# Substitutions in a nanobody against a Death-on-curing protein

The starting design is a 112-residue nanobody (VHH) modelled against the Death-on-curing protein of Ancylobacter. All structures and binding effects here are computational predictions, and none comes from experiment.

Target sequence: MSEPRWISADFVIELNRRLVEISGEPFLLRDEGLLESALAVPQNRWHYDQVQDLPLLGLGLAIAIGKNHPFGQGNKRTAWAAMLAFFAVNRLALLDEDAVAHADMFIAVVTGELPAENLLAAMTIREE

Starting nanobody: EVQLVESGGGLVQAGGSLRLSCVASGINDGMDFMAWYRQPPGNERDWVATILSSLTYYADSVKGRFTVSRDNAKNTLYLQMNSLEPEDTATYYCWDYLRFIWGQGTLVTVSS

The two are predicted to dock like this:
Amino acid sequence: MSEPRWISADFVIELNRRLVEISGEPFLLRDEGLLESALAVPQNRWHYDQVQDLPLLGLGLAIAIGKNHPFGQGNKRTAWAAMLAFFAVNRLALLDEDAVAHADMFIAVVTGELPAENLLAAMTIREE
Amino acid sequence: EVQLVESGGGLVQAGGSLRLSCVASGINDGMDFMAWYRQPPGNERDWVATILSSLTYYADSVKGRFTVSRDNAKNTLYLQMNSLEPEDTATYYCWDYLRFIWGQGTLVTVSS
């Protein structure tokens, strides 16, 4: 039960910059503190709440970024990509190749239209 | 429409080397947020390596033997695989974090 590899603020900022560039939207980091707060969520759960379920920590990271809205544009897509990178660097594999369908469900979770538990249950994630 | 096409797989003896390529078509903004995965025969897909702008990450099983790199002028991601072992036998896929797409895969077979 070793400590997970955490996704850095610099990585998430670079993800957003490139995602908004692809869509032709301007890059803006609205509030670095909101980003840092979102990144701390899964770390605090690991350290203080003893949450060791990596799928749950990764989804929690994505929800925190999506809800904290630290960027001008592309927050939800950035959040999802950051979660996928977190899974990869922690030796998790998402077995369902329909990442677009999961990203659509994630949008519904962030807006409050779908419970987070439903998305977690729909994600087939293998731990290594 | 963006497509990823892997190449460079083949049969190699243990201890040998191969260099895989993943070429992206339909993009002009680079290969900065990419990964390599592999799927051993009869098994599920495993993470191999990730490149995030200037940072690289490797699975423990390949660290020190594999190197990910890119040539953005050619829209190409590379995986240099050295000191290959039979356990490295798999179909290798590239993944694009920005576009959420997979390549078609290239088969690597390492014989003892």

Numbering is sequential along each chain, not an antibody scheme.

The nanobody lays its three CDR loops on a largely helical surface. In CDR1, D29 and D32 form salt bridges with target R18, while F33 rests against target F11, L15 and R18. CDR2 reaches target F11 and V89, and CDR3 spans target R18, L19, I22, W80 and L84. Framework R45 and D46 pair with target E97 and R126, respectively.

Each step makes one or two substitutions in the incumbent, the best design so far, and is judged against it.

## Step 1: L52P

Binder L52, in CDR2, leans on the ring of target F11. Under L52P, predicted affinity goes down. The variant has no reliable pose, so its contacts are unknown. Proline has less reach than leucine and constrains the backbone, either of which could disturb the fit. L52 stays.

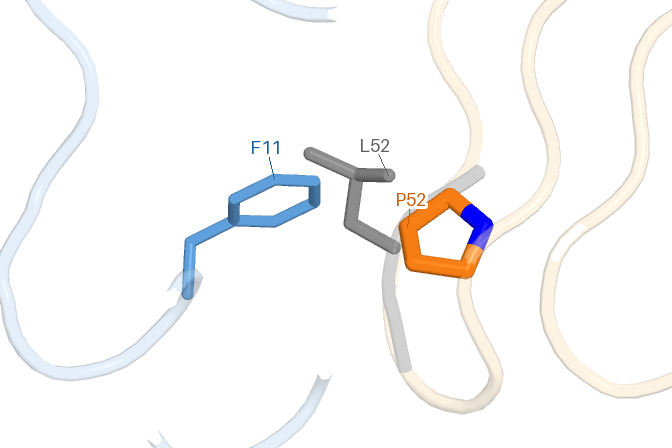
L52P beside target F11, with the old side chain gray, the new one orange and target residues blue. In every panel, a dashed line is a polar contact in that particular model; a bond that most other predictions lack is treated as absent in the text.

## Step 2: D29T

Binder D29, in CDR1, holds target R18 through a salt bridge and a backbone hydrogen bond. D29T is predicted to make the binder more potent than the incumbent.

T29 keeps the hydrogen bond and gains contact with target I22. Its salt bridge is gone, as is the one between binder R45 and target E97. Threonine's methyl group plausibly suits the nonpolar isoleucine, and binder D32 remains to balance the charge of R18. D29T is carried forward.

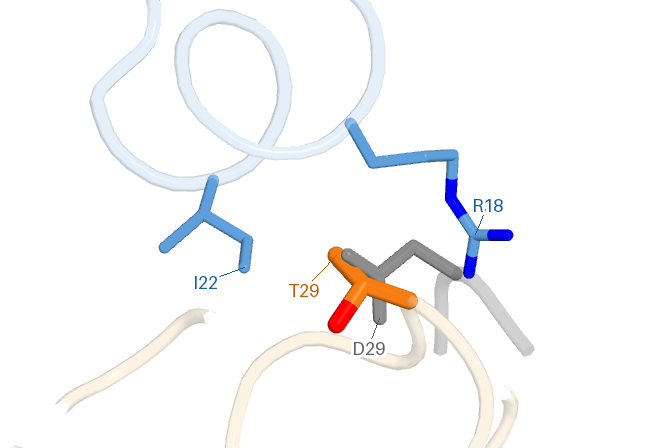
D29T with target R18 and I22.

## Step 3: M31V + F100Q

Binder M31, in CDR1, has no lasting target contact, whereas F100, in CDR3, lies against target R77, W80 and L84. The prediction marks this pair as strongly affinity-reducing, with no dependable pose. Glutamine gives up a broad ring surface, but valine could also reshape CDR1, so the blame cannot be assigned. Neither is kept.

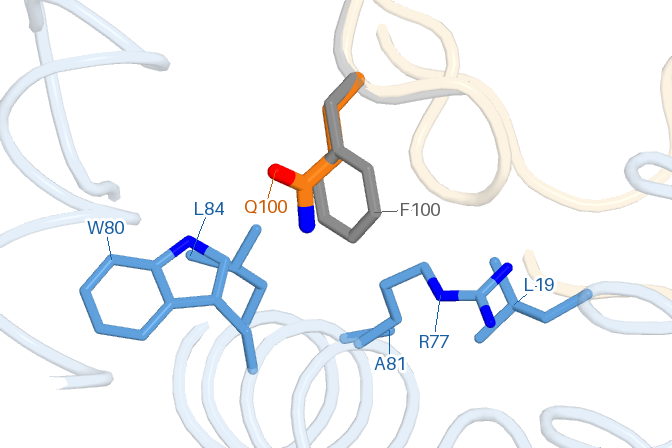
F100Q laid onto the earlier design's pose, near target R77, W80 and L84.

## Step 4: W95R

Binder W95, at the base of CDR3, only grazes target L84 and E97. Under W95R, computed affinity falls sharply, and the variant cannot be placed with confidence. Such light contacts do not explain the loss; the tryptophan may instead support the loop's shape. W95 remains.

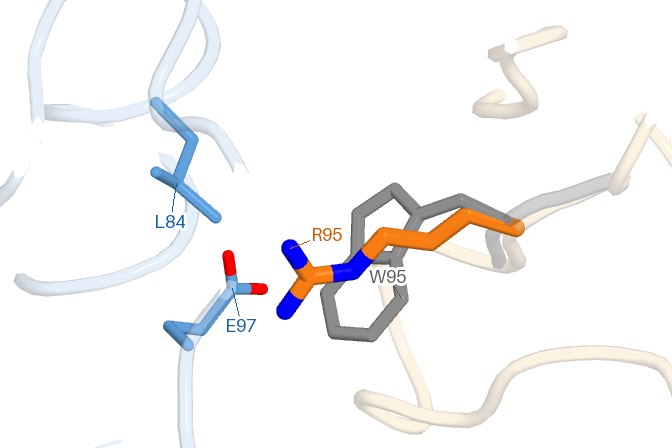
W95R overlaid on the earlier pose, with target L84 and E97.

## Step 5: R99A

Binder R99, in CDR3, rests against target I22. R99A is expected to leave the binder far less potent, and no trustworthy pose emerges. Arginine's long carbon stem can cover a nonpolar neighbour, which alanine is probably too short to do. R99 is retained.

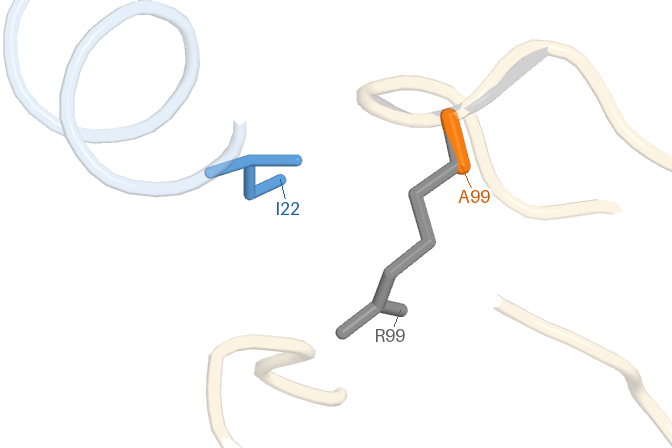
R99A superimposed on the earlier pose, beside target I22.

## Step 6: L52V

In the incumbent, binder L52 touches target A85 as well as F11. L52V is modelled as strongly affinity-reducing, with an uncertain pose. Valine is still hydrophobic, but it is shorter and branches next to the backbone, so reach and shape seem to matter here. The incumbent stands.

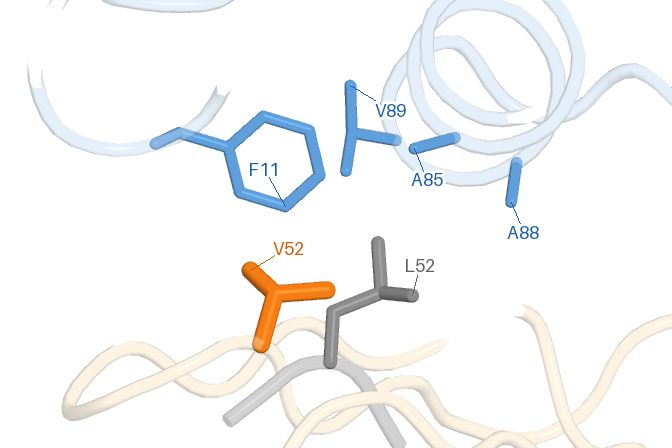
L52V among target F11, A85, A88 and V89.

## Step 7: T50F + W95H

Binder T50, in CDR2, sits against target A88, and W95 brushes target L84 and E97. With both substitutions, predicted affinity drops steeply and the pose becomes unreliable. Phenylalanine may crowd the target helix, or histidine may be too small to replace tryptophan. Both are discarded.

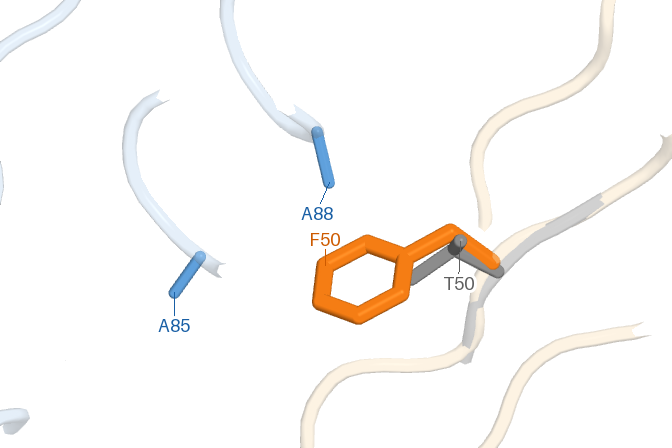
T50F laid onto the earlier pose, facing target A85 and A88.

## Step 8: D32R + F100L

Binder D32 forms a salt bridge with target R18, while F100 meets target R77, W80 and L84. This pair is predicted to make the binder much less potent, and the model finds no convincing placement. D32R puts a positive charge where a negative one complemented R18. That is a plausible cause, though the lost ring at position 100 may contribute. Neither goes forward.

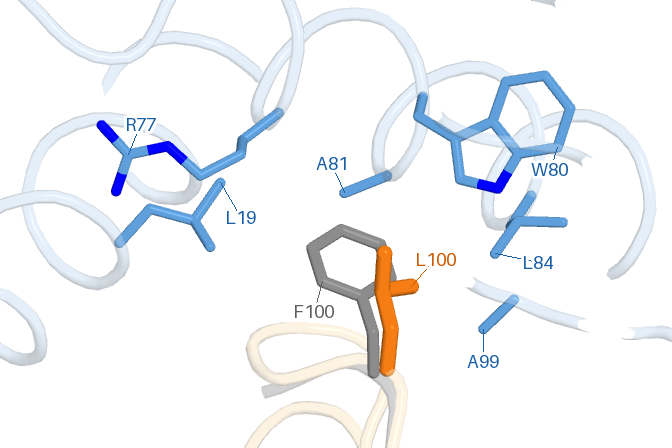
F100L overlaid on the earlier pose, near target R77, W80 and L84.

## Step 9: L52N

Asparagine now replaces binder L52, the neighbour of target F11 and A85. L52N is computed to be strongly affinity-reducing and yields no dependable pose. Its amide is close to leucine in size but probably lacks hydrogen-bond partners on this nonpolar patch. Together with proline and valine, it suggests that the site needs both leucine's shape and its hydrophobicity. L52 stays.

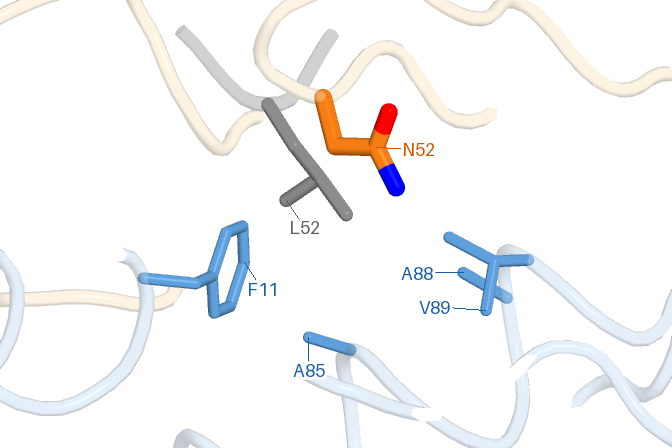
L52N with target F11, A85, A88 and V89.

## Step 10: Y57H

Binder Y57, in CDR2, covers target V89. Under Y57H, modelled affinity goes down by a wide margin, leaving the pose in doubt. The smaller, more polar histidine ring likely shields the valine less well. Y57 is kept.

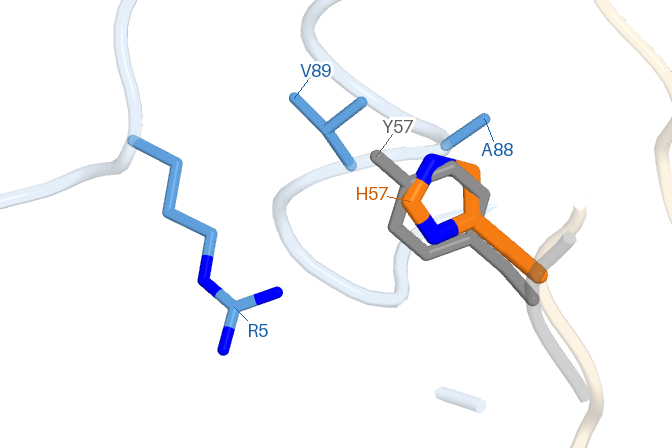
Y57H near target R5, A88 and V89.

## Step 11: G30Y + L98A

Binder G30, in CDR1, just skims target R18, while L98, in CDR3, nestles among target R18, L19 and I22. The pair is expected to render the binder far less potent, with no reliable pose. Alanine would leave much of leucine's space empty, although a tyrosine at position 30 could also fit poorly. Both are dropped.

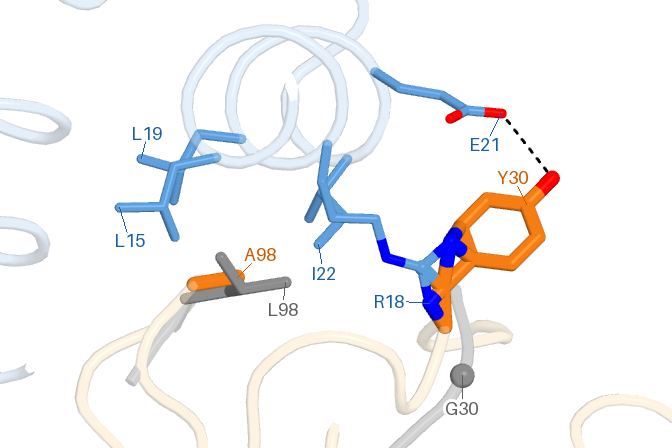
G30Y and L98A around target L15, R18, L19 and I22.

## Step 12: L55N + F100R

Binder L55, in CDR2, makes no persistent target contact, and F100 lies against target R77, W80 and L84. The prediction marks this pair as strongly affinity-enhancing.

R100 stays against target W80, forms a salt bridge with target E97, and touches target A99 while hydrogen-bonding to its backbone. Binder W95 also settles against E97, whereas N55 still has no regular target partner. Arginine seems suited to this boundary between aromatic and acidic surfaces, since it offers both a packing surface and a charged tip. The contacts point toward F100R, but a contribution from L55N cannot be excluded. Both enter the incumbent.

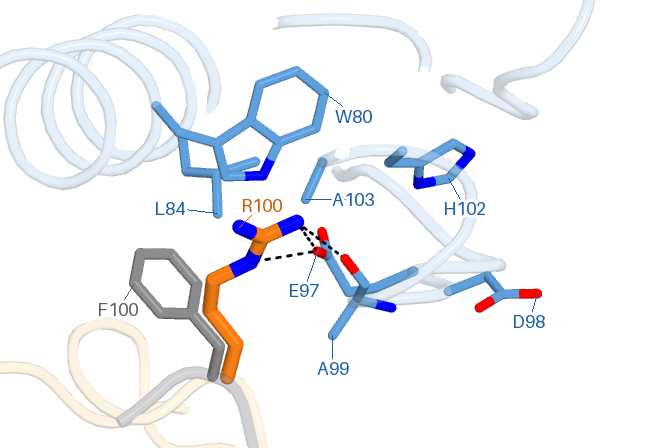
F100R with target W80, L84, E97 and A99.

## Step 13: G30R

Binder G30 has only a glancing contact with target R18. Under G30R, predicted affinity rises sharply.

R30 lies against R18 despite their like charges, while binder T29 loses its hydrogen bond to R18 and its contacts with target E21 and I22. These changes do not readily explain the gain. One possibility is that the two arginines stack, with binder D32 softening the repulsion. G30R is carried forward.

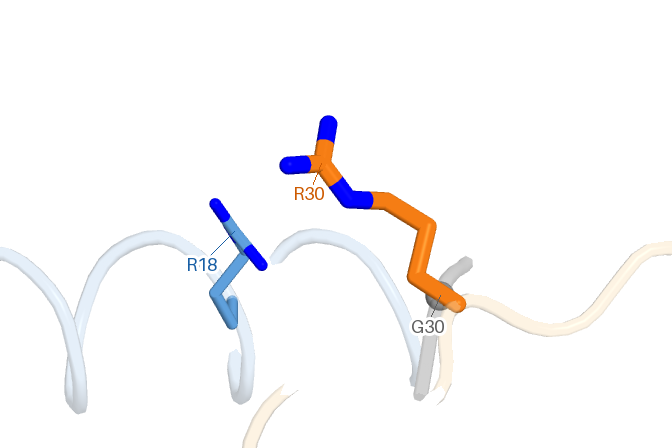
G30R beside target R18.

## Step 14: R100K

Binder R100 contacts target W80 and A99 and pairs with target E97. R100K is predicted to make the binder far less potent, and its pose is unresolved. Lysine keeps the charge, so charge alone appears insufficient. Arginine's flat guanidinium group, with several hydrogen-bond donors, probably fits these neighbours better. R100 stays.

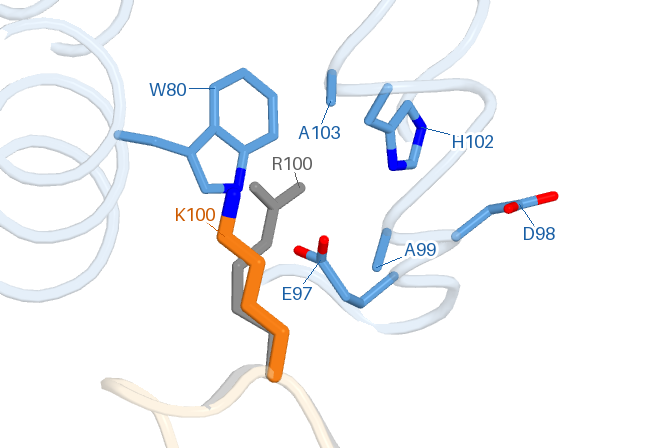
R100K superimposed on the earlier pose, near target W80, E97 and A99.

## Step 15: R30T + T50L

Binder R30 lies along target R18, and T50 touches target A88. The pair is modelled as strongly affinity-reducing, with no trustworthy placement. Threonine may be too short to preserve the R18 contact, and leucine may be too bulky beside A88, but the effects cannot be separated. Neither is adopted.

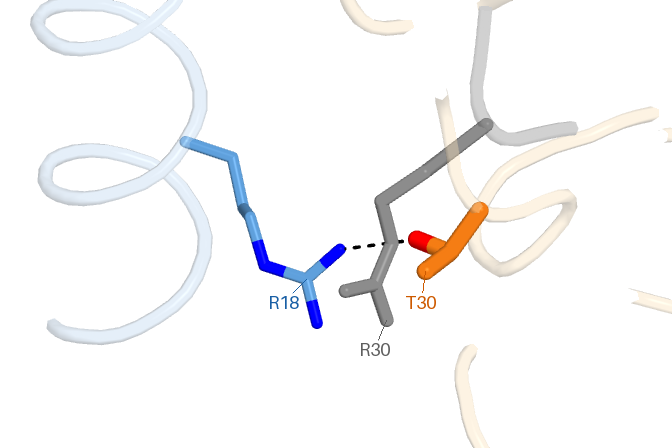
R30T next to target R18.

## Step 16: L98P + R100F

Binder L98 meets target R18, L19 and I22, while R100 engages target W80, E97 and A99. Under these substitutions, computed affinity falls steeply and no reliable pose is found. Phenylalanine cannot form the salt bridge, but earlier incumbents tolerated it, so proline distorting CDR3 is also a likely factor. The incumbent is unchanged.

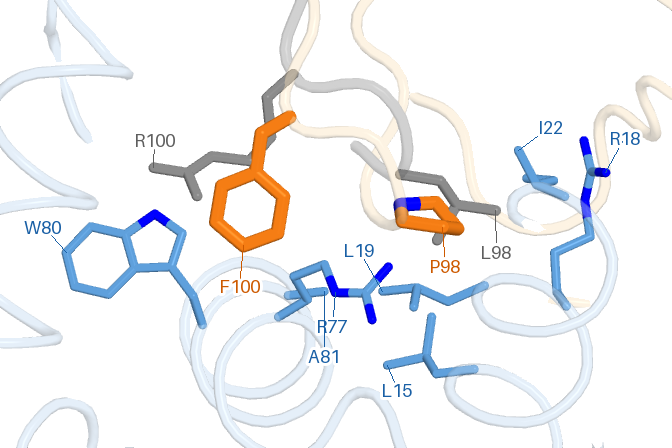
L98P and R100F with target R18, L19, I22, R77 and W80.

## The resulting design

The best design carries D29T + G30R + L55N + F100R. It is predicted to bind far better than the start, with a confidently modelled interface.

Final nanobody: EVQLVESGGGLVQAGGSLRLSCVASGINTRMDFMAWYRQPPGNERDWVATILSSNTYYADSVKGRFTVSRDNAKNTLYLQMNSLEPEDTATYYCWDYLRRIWGQGTLVTVSS

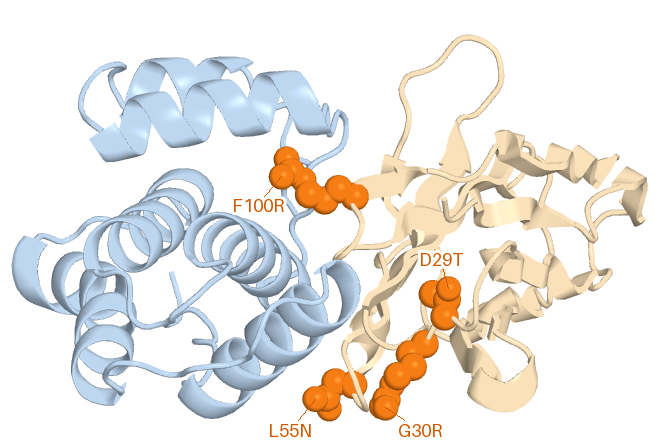
The final complex, with the target pale blue, the binder pale orange and side chains that differ from the start as orange spheres.

## What the predictions favor

On the target's nonpolar helical surface, the predictions favor binder L52 against F11 and A85, a large aromatic at binder position 57 over V89, and the long stem of binder R99 beside I22. Binder W95 is also worth keeping despite its modest contact. Binder L98 and a compact residue at position 50 look suitable, though both positions were changed only in pairs.

Around target R18, the favored arrangement is binder R30 alongside the acidic D32. Threonine was preferred to aspartate at binder position 29, although its contacts later disappeared. Between target W80 and E97, binder position 100 favors arginine over lysine.

In the final model, binder F33 and Y97 add aromatic contacts, and framework D46 and D60 pair with target R126 and R91, respectively. None of these was varied.

The predictions argue against shortening the side chains that cover nonpolar patches, putting polar groups or proline in their place, or assuming that a similar residue will do. Leucine to valine and arginine to lysine both bring large predicted losses here.